# Fitting a minibinder to a helix and strand edge of a TfoX/Sxy protein

A site made of charged side chains and exposed backbone is a difficult one to bind. Water already satisfies these groups, so a binder has to replace the hydrogen bonds it displaces while covering whatever nonpolar surface lies between them. Here such a site runs across a helix and a neighbouring strand of a TfoX/Sxy family protein from Bacteroidota, and a 78-residue minibinder meets it with three strands and a loop.

All structures and binding effects here are computed, not measured, and may be mistaken.

Target sequence: MAYDLNLANKVREYLTEATALEVQEKTMFGGIAFLVDGKMCVNVSGEHLMCRIDPKQADQLNKRSGVEPMVMRGRKLDGYCLVNFDGYKDKKDLEFWIDACLKFNHLAERSKKK

Starting binder: ERLSKDEVVALIEDLLRAEAPPGRSVFAVAARKDGEWRILANVYDESGTPTFGKNFRVADDEDVRAEIAERIARARVR

Predicted structure:
Amino acid sequence: MAYDLNLANKVREYLTEATALEVQEKTMFGGIAFLVDGKMCVNVSGEHLMCRIDPKQADQLNKRSGVEPMVMRGRKLDGYCLVNFDGYKDKKDLEFWIDACLKFNHLAERSKKK
Amino acid sequence: ERLSKDEVVALIEDLLRAEAPPGRSVFAVAARKDGEWRILANVYDESGTPTFGKNFRVADDEDVRAEIAERIARARVR
Repeated sequence: MAYDLNLANKVREYLTEATALEVQEKTMFGGIAFLVDGKMCVNVSGEHLMCRIDPKQADQLNKRSGVEPMVMRGRKLDGYCLVNFDGYKDKKDLEFWIDACLKFNHLAERSKKK
Repeated sequence: ERLSKDEVVALIEDLLRAEAPPGRSVFAVAARKDGEWRILANVYDESGTPTFGKNFRVADDEDVRAEIAERIARARVR
């Protein structure tokens, strides 16, 4: 298992409360991804939360505790924050990150199933 | 009386176990909101890979057991 089950269960619980939209789970990005309305919203990989957020908010969000740099193959991944345990350990902080993901979700491009 | 959160979760998990093939794990969430239950009903294989997943809403009324049972029975639980 390539993801923390306790973290994934907390994400499941809050997403179920926070949105009435369809939620799908798929194994991707080395963990378990949560797709909301067919669009990647948040991913749990190991003990990290990978958050898809509004790129216009990235500078502010990157200042929060527990956010790690995310760069892939020479490209900065705008619109993603990688959040470690310190960033989500309190319930309020986990809910903040999931809410941020949900706010952007209506603007995100639909994920295609392979 | 009305069902508690724990009773709704237990109902969903029992229904999922009855429908799923042997060797699956089940996980359910129930959250009461605005006179309704928001429900997650998921099934996973031994590797933690989802094989079935559905979230839906049902009214928090006297028919809630029957409605949940019908929704799970109509799904193709795997």

Each design is built on, and compared with, the best binder so far, called the baseline.

## 1. p.Arg57Pro

With p.Arg57Pro, predicted binding is much weaker. Arg57, on the binder's third strand, only grazes target Ala20, yet the proline variant cannot be placed reliably. Proline lacks a backbone NH and restricts the chain, so it may distort the strand.

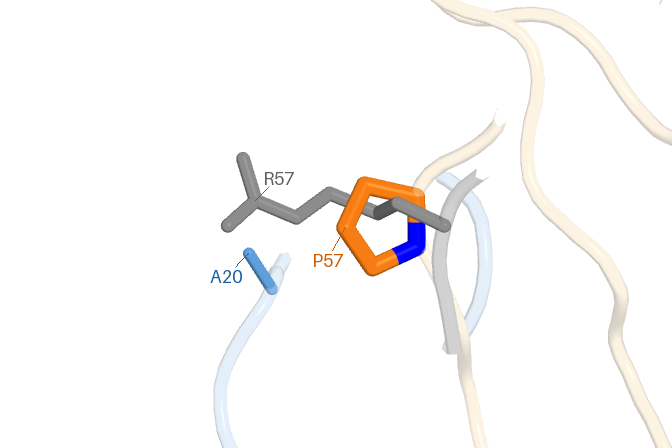
The p.Arg57Pro variant laid onto the earlier pose near target Ala20, with the old side chain gray, the new one orange and the target blue. Throughout, dashed lines are the polar contacts of just the one model drawn; a bond that most other predictions lack is treated as absent in the text.

## 2. p.Phe27Gln + p.Ser47Trp

The design with p.Phe27Gln + p.Ser47Trp is a far poorer predicted binder. On the first strand, Phe27 rests against target Asn9 and Arg12, whereas Gln27 hydrogen-bonds to them. In the loop, Ser47 brushes target Met1, and Trp47 finds no lasting partner. Binder Arg38 and Arg57 gain contacts, but binder Tyr44 loses its packing and Gly48 its backbone hydrogen bond to target Tyr3. Either replacement could be responsible.

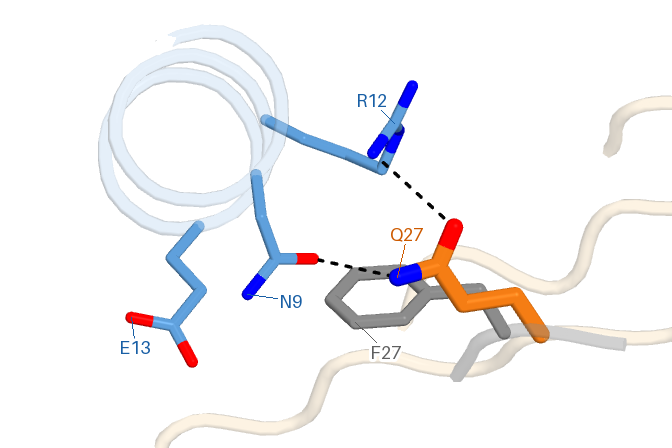
The p.Phe27Gln replacement beside target Asn9, Arg12 and Glu13.

## 3. p.Gly53Ser + p.Asn55Ser

Together, p.Gly53Ser + p.Asn55Ser are predicted to strengthen binding, and both enter the baseline. Gly53 has no steady partner, while Ser53 lies against target Gln24 and Glu25 and hydrogen-bonds to the Glu25 backbone. Further along the third strand, Ser55 keeps asparagine's packing and hydrogen bond with target Val23 but gives up Leu21 and Glu22.

Binder Leu40 moves from target Thr16 to Val23, Arg38 and Arg57 settle against target Thr19 and Ala20 respectively, and Tyr44 loses its packing. Short hydroxyl side chains may suit the strand edge, though this design cannot divide the credit.

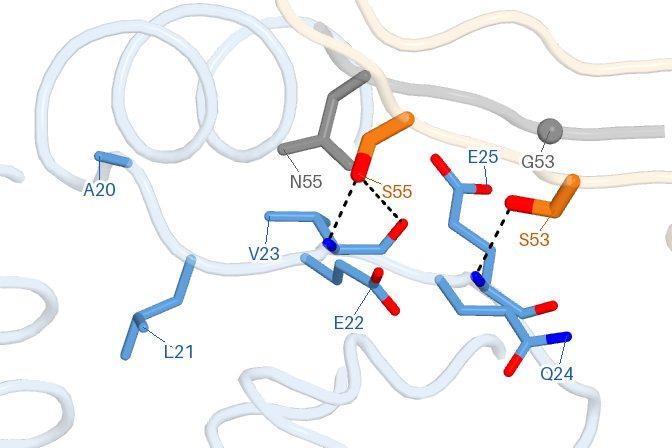
The p.Gly53Ser + p.Asn55Ser pair along target Ala20 to Glu25.

## 4. p.Ala31Gly

Predicted binding is weaker with p.Ala31Gly. The methyl group of Ala31, on the first strand, touches target Glu17, and glycine loses that contact. New packing by binder Arg38 and Leu40 apparently does not compensate. Glycine may also loosen the strand.

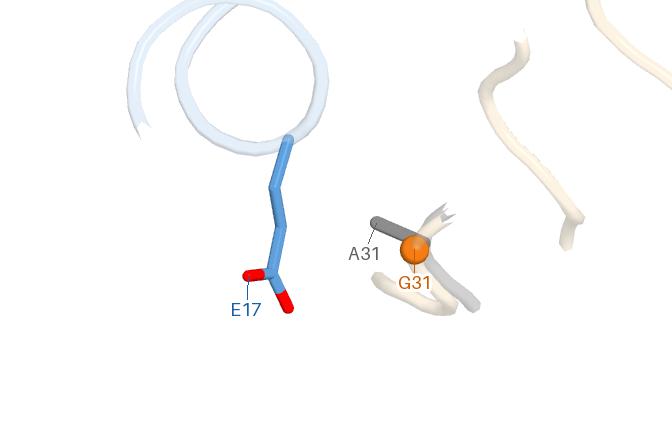
The p.Ala31Gly replacement next to target Glu17.

## 5. p.Leu3Met + p.Ser55Ala

Combining p.Leu3Met + p.Ser55Ala gives a much poorer predicted binder, with no dependable placement. Binder Leu3 sits in a loop without steady target contact, while Ser55 hydrogen-bonds to the backbone of target Val23. The missing hydroxyl is the likelier cause, but it is not isolated.

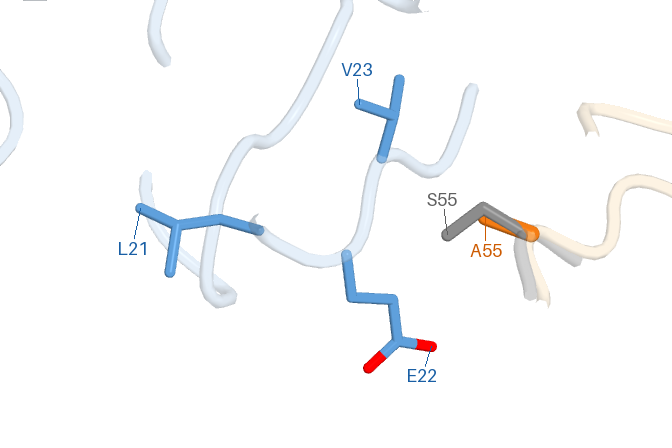
The p.Ser55Ala replacement near target Leu21, Glu22 and Val23.

## 6. p.Gly48Ala + p.Ser55Ala

The pair p.Gly48Ala + p.Ser55Ala is predicted to weaken binding greatly, and the complex is again uncertain. The backbone of binder Gly48 hydrogen-bonds to target Tyr3, and alanine could alter that loop. Sharing Ala55 with design 5 adds suspicion about the lost hydroxyl without settling the matter.

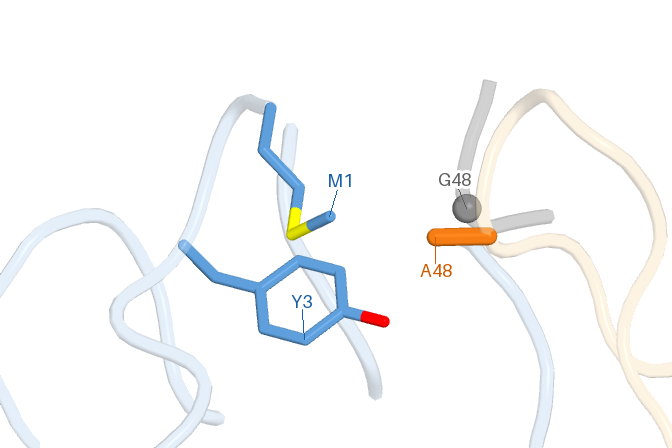
The p.Gly48Ala replacement beside target Met1 and Tyr3.

## 7. p.Ser53Thr + p.Ser55Asn

Predicted binding is far weaker with p.Ser53Thr + p.Ser55Asn. Thr53 retains a hydroxyl but loses serine's contacts with target Gln24 and Glu25, while Asn55 still engages target Val23. Binder Arg38, Leu40 and Arg57 lose packing, although Phe27 and Tyr44 gain some. Extra bulk at either position may keep the strands from sitting close.

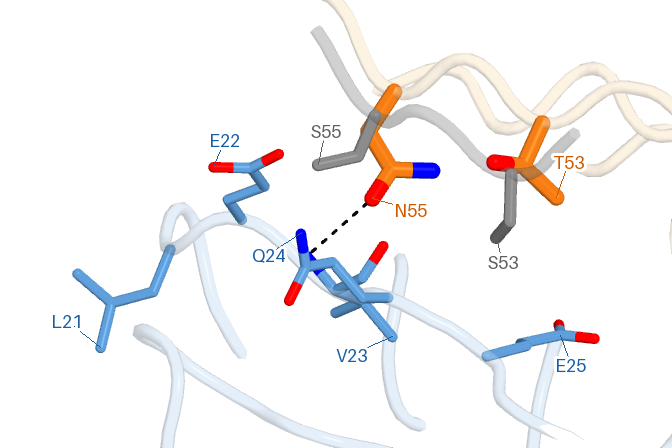
The p.Ser53Thr + p.Ser55Asn pair along target Leu21 to Glu25.

## 8. p.Leu40Gln

The p.Leu40Gln design is a much poorer predicted binder. Leu40, on the second strand, touches target Val23. Gln40 keeps that contact, hydrogen-bonds to the Val23 backbone and reaches target Arg12, so the contacts alone do not explain the result. Burying an amide may cost more than its hydrogen bond returns.

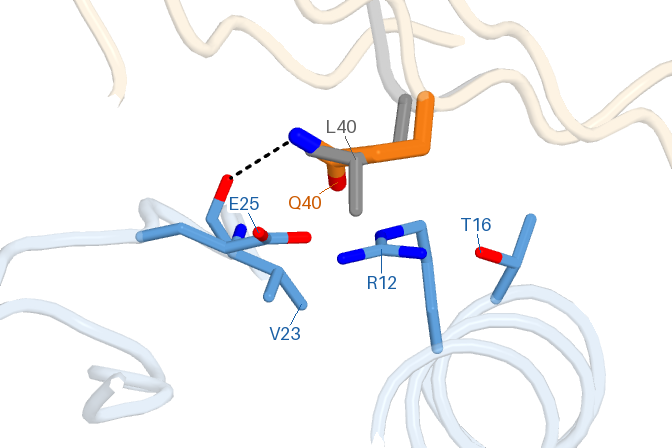
The p.Leu40Gln replacement among target Arg12, Thr16, Val23 and Glu25.

## 9. p.Pro50Leu + p.Ser53Arg

With p.Pro50Leu + p.Ser53Arg, predicted binding is much weaker. In the baseline, loop residue Pro50 nestles against target Glu25 and Ile32, and Ser53 bonds to the target's strand edge. The variant has no trustworthy placement. A looser loop, an oversized arginine or both could account for this.

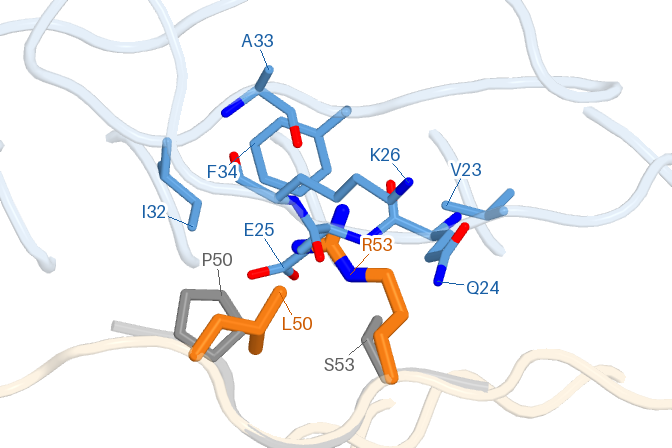
The p.Pro50Leu + p.Ser53Arg variant laid onto the earlier pose, near target Gln24, Glu25 and Ile32.

## 10. p.Phe27Leu

The replacement p.Phe27Leu gives a better predicted binder, which becomes the baseline. Leu27 stays against target Arg12 and drops phenylalanine's contact with Asn9. It makes no new contact that explains the gain, but a smaller aliphatic group may fit better along the arginine's hydrocarbon stem.

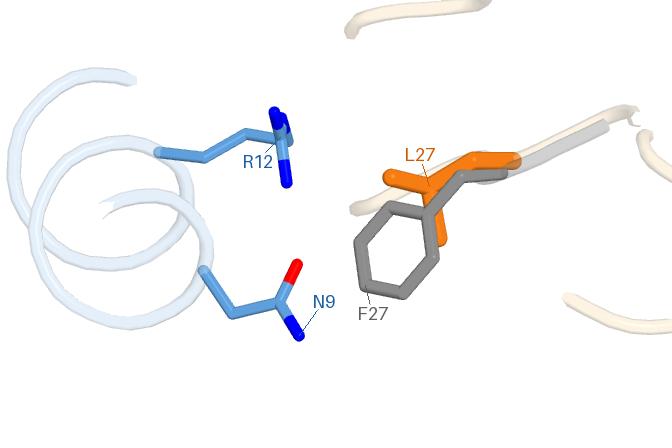
The p.Phe27Leu replacement beside target Asn9 and Arg12.

## 11. p.Leu40Glu

Introducing p.Leu40Glu is predicted to weaken binding sharply. In this baseline, Leu40 touches target Arg12 as well as Val23. Glutamate could in principle pair with the arginine, but no reliable complex emerges. Taken with design 8, this suggests a sheltered position that suits a nonpolar side chain.

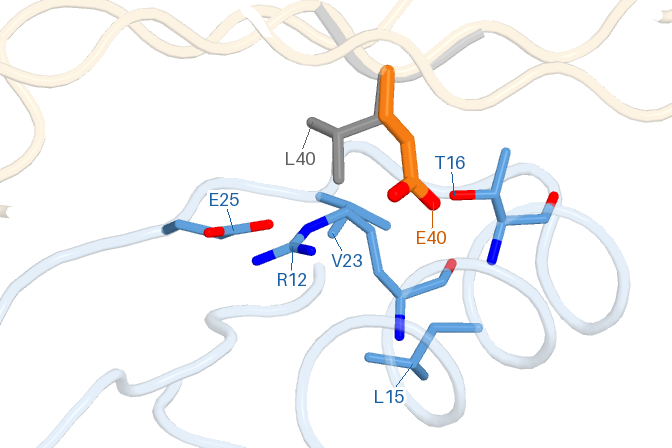
The p.Leu40Glu variant laid onto the earlier pose, among target Arg12, Leu15, Thr16, Val23 and Glu25.

## 12. p.Ala31Val

Predicted binding is far weaker with p.Ala31Val. The binder docks differently, and Val31 meets target His48 instead of Glu17. Since glycine also fares worse, the original arrangement seems to reward a methyl group and leave little room for more.

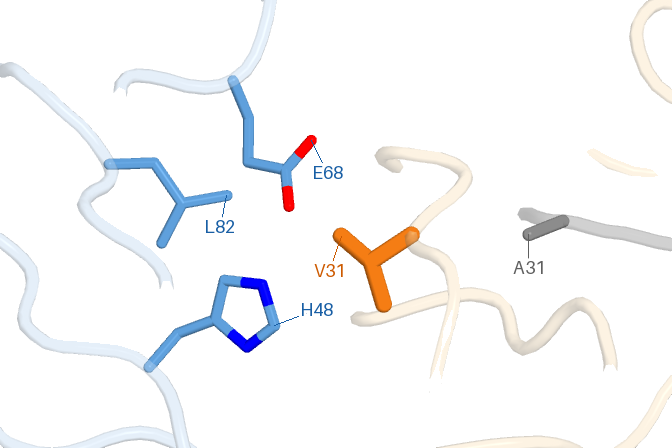
The p.Ala31Val replacement near target His48, Glu68 and Leu82, with the old binder laid onto the new pose.

## 13. p.Ser53Gly

The reversion p.Ser53Gly makes a poorer predicted binder. Glycine gives up the packing against target Gln24 and Glu25 and the hydrogen bond to the Glu25 backbone. This isolates part of design 3 and supports a contribution from binder Ser53 itself.

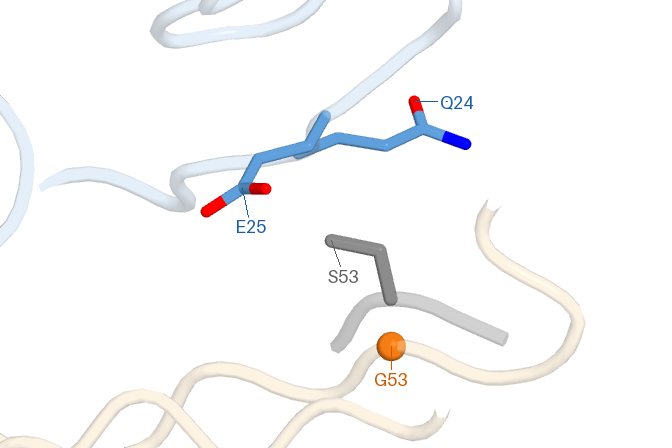
The p.Ser53Gly replacement next to target Gln24 and Glu25.

## 14. p.Tyr44Leu + p.Arg57Trp

Together, p.Tyr44Leu + p.Arg57Trp are predicted to weaken binding greatly. Tyr44, on the second strand, hydrogen-bonds to target Arg12 and Glu25, which a leucine side chain cannot do. The binder takes another pose, with Leu44 against target Tyr80. Trp57 has no steady partner, whereas Arg57 touches target Ala20. The two effects cannot be separated here.

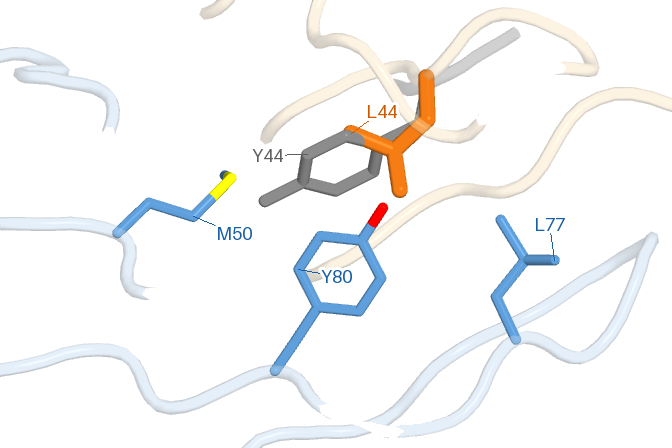
The p.Tyr44Leu replacement near target Met50, Leu77 and Tyr80, with the old binder laid onto the new pose.

## 15. p.Arg57Ile

The p.Arg57Ile design is a far poorer predicted binder. Ile57 loses the contact with target Ala20, and the pose shifts. Binder Arg38 comes away from target Thr19 and Ala20, and Ser53 from target Gln24. Arginine's reach or charge may help position this end of the sheet, which would also fit the proline result.

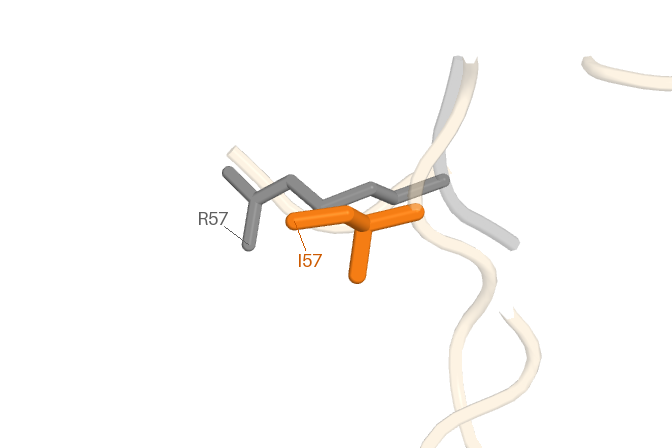
The p.Arg57Ile replacement, with the old binder laid onto the new pose and no target residue close enough to draw.

## 16. p.Gly48Met

Predicted binding is stronger with p.Gly48Met, and the replacement joins the baseline. Met48 preserves the loop's backbone hydrogen bond to target Tyr3 and adds contact with target Met1 and Leu5. Its flexible side chain probably covers nonpolar surface that glycine leaves open, and the loop evidently does not require glycine here.

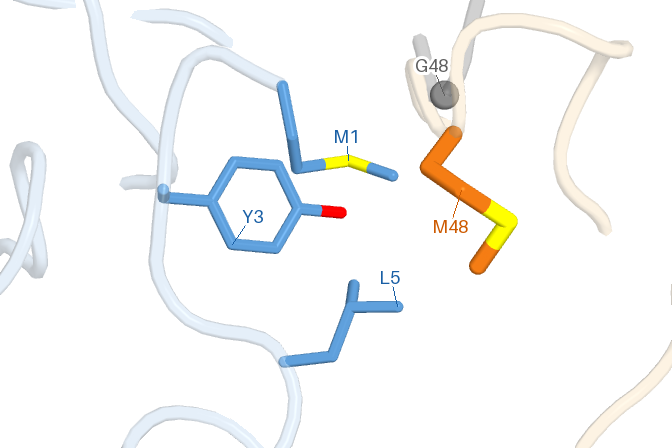
The p.Gly48Met replacement among target Met1, Tyr3 and Leu5.

## 17. p.Ser55Asn

The reversion p.Ser55Asn is predicted to weaken binding greatly. Asn55 keeps serine's contacts with target Val23, hydrogen-bonds to the Leu21 backbone and touches Glu22. However, binder Arg38 trades packing against target Thr19 and Ala20 for Glu17, and Leu40 trades target Val23 for Thr16. The longer side chain seems to gain local contacts at the expense of its neighbours' fit.

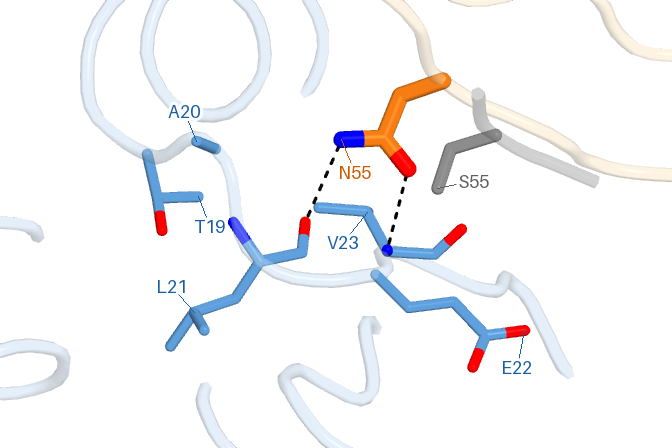
The p.Ser55Asn replacement along target Thr19 to Val23.

## What the predictions favor

The best binder overall is design 16, carrying p.Phe27Leu + p.Gly48Met + p.Gly53Ser + p.Asn55Ser. Its predicted binding is far stronger than that of the starting binder, and its interface is modelled with confidence.

Final binder: ERLSKDEVVALIEDLLRAEAPPGRSVLAVAARKDGEWRILANVYDESMTPTFSKSFRVADDEDVRAEIAERIARARVR

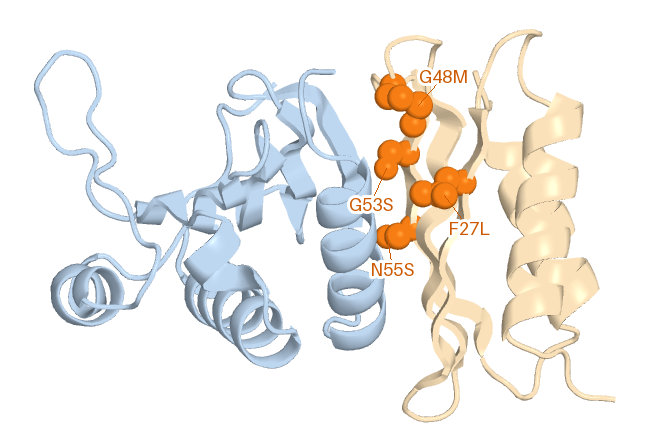
The whole final complex, with the target pale blue, the binder pale orange and the side chains that differ from the start as orange spheres.

Along the target's strand edge, the predictions favor small hydrogen-bonding side chains: binder Ser53 and Ser55, reaching the backbone of target Glu25 and Val23. Against the helix they favor nonpolar groups of modest size, with binder Leu27 on target Arg12, Ala31 on target Glu17, and Leu40 bridging target Arg12 and Val23. Binder Val29, never varied, belongs to the same patch. In the loop, a flexible nonpolar Met48 covers target Met1 and Leu5.

The best design also keeps binder Asn42 and Tyr44 hydrogen-bonded to target Glu25, Pro50 against target Ile32, and Arg38 and Arg57 around target Ala20. Of these binder residues, only Arg57 is tested alone.

The predictions disfavor an amide or acid at binder position 40, glycine or valine at 31, glycine at 53, asparagine at 55, and proline or isoleucine at 57. An added hydrogen bond is not enough to improve predicted binding here, where a close fit across the whole sheet appears to matter more.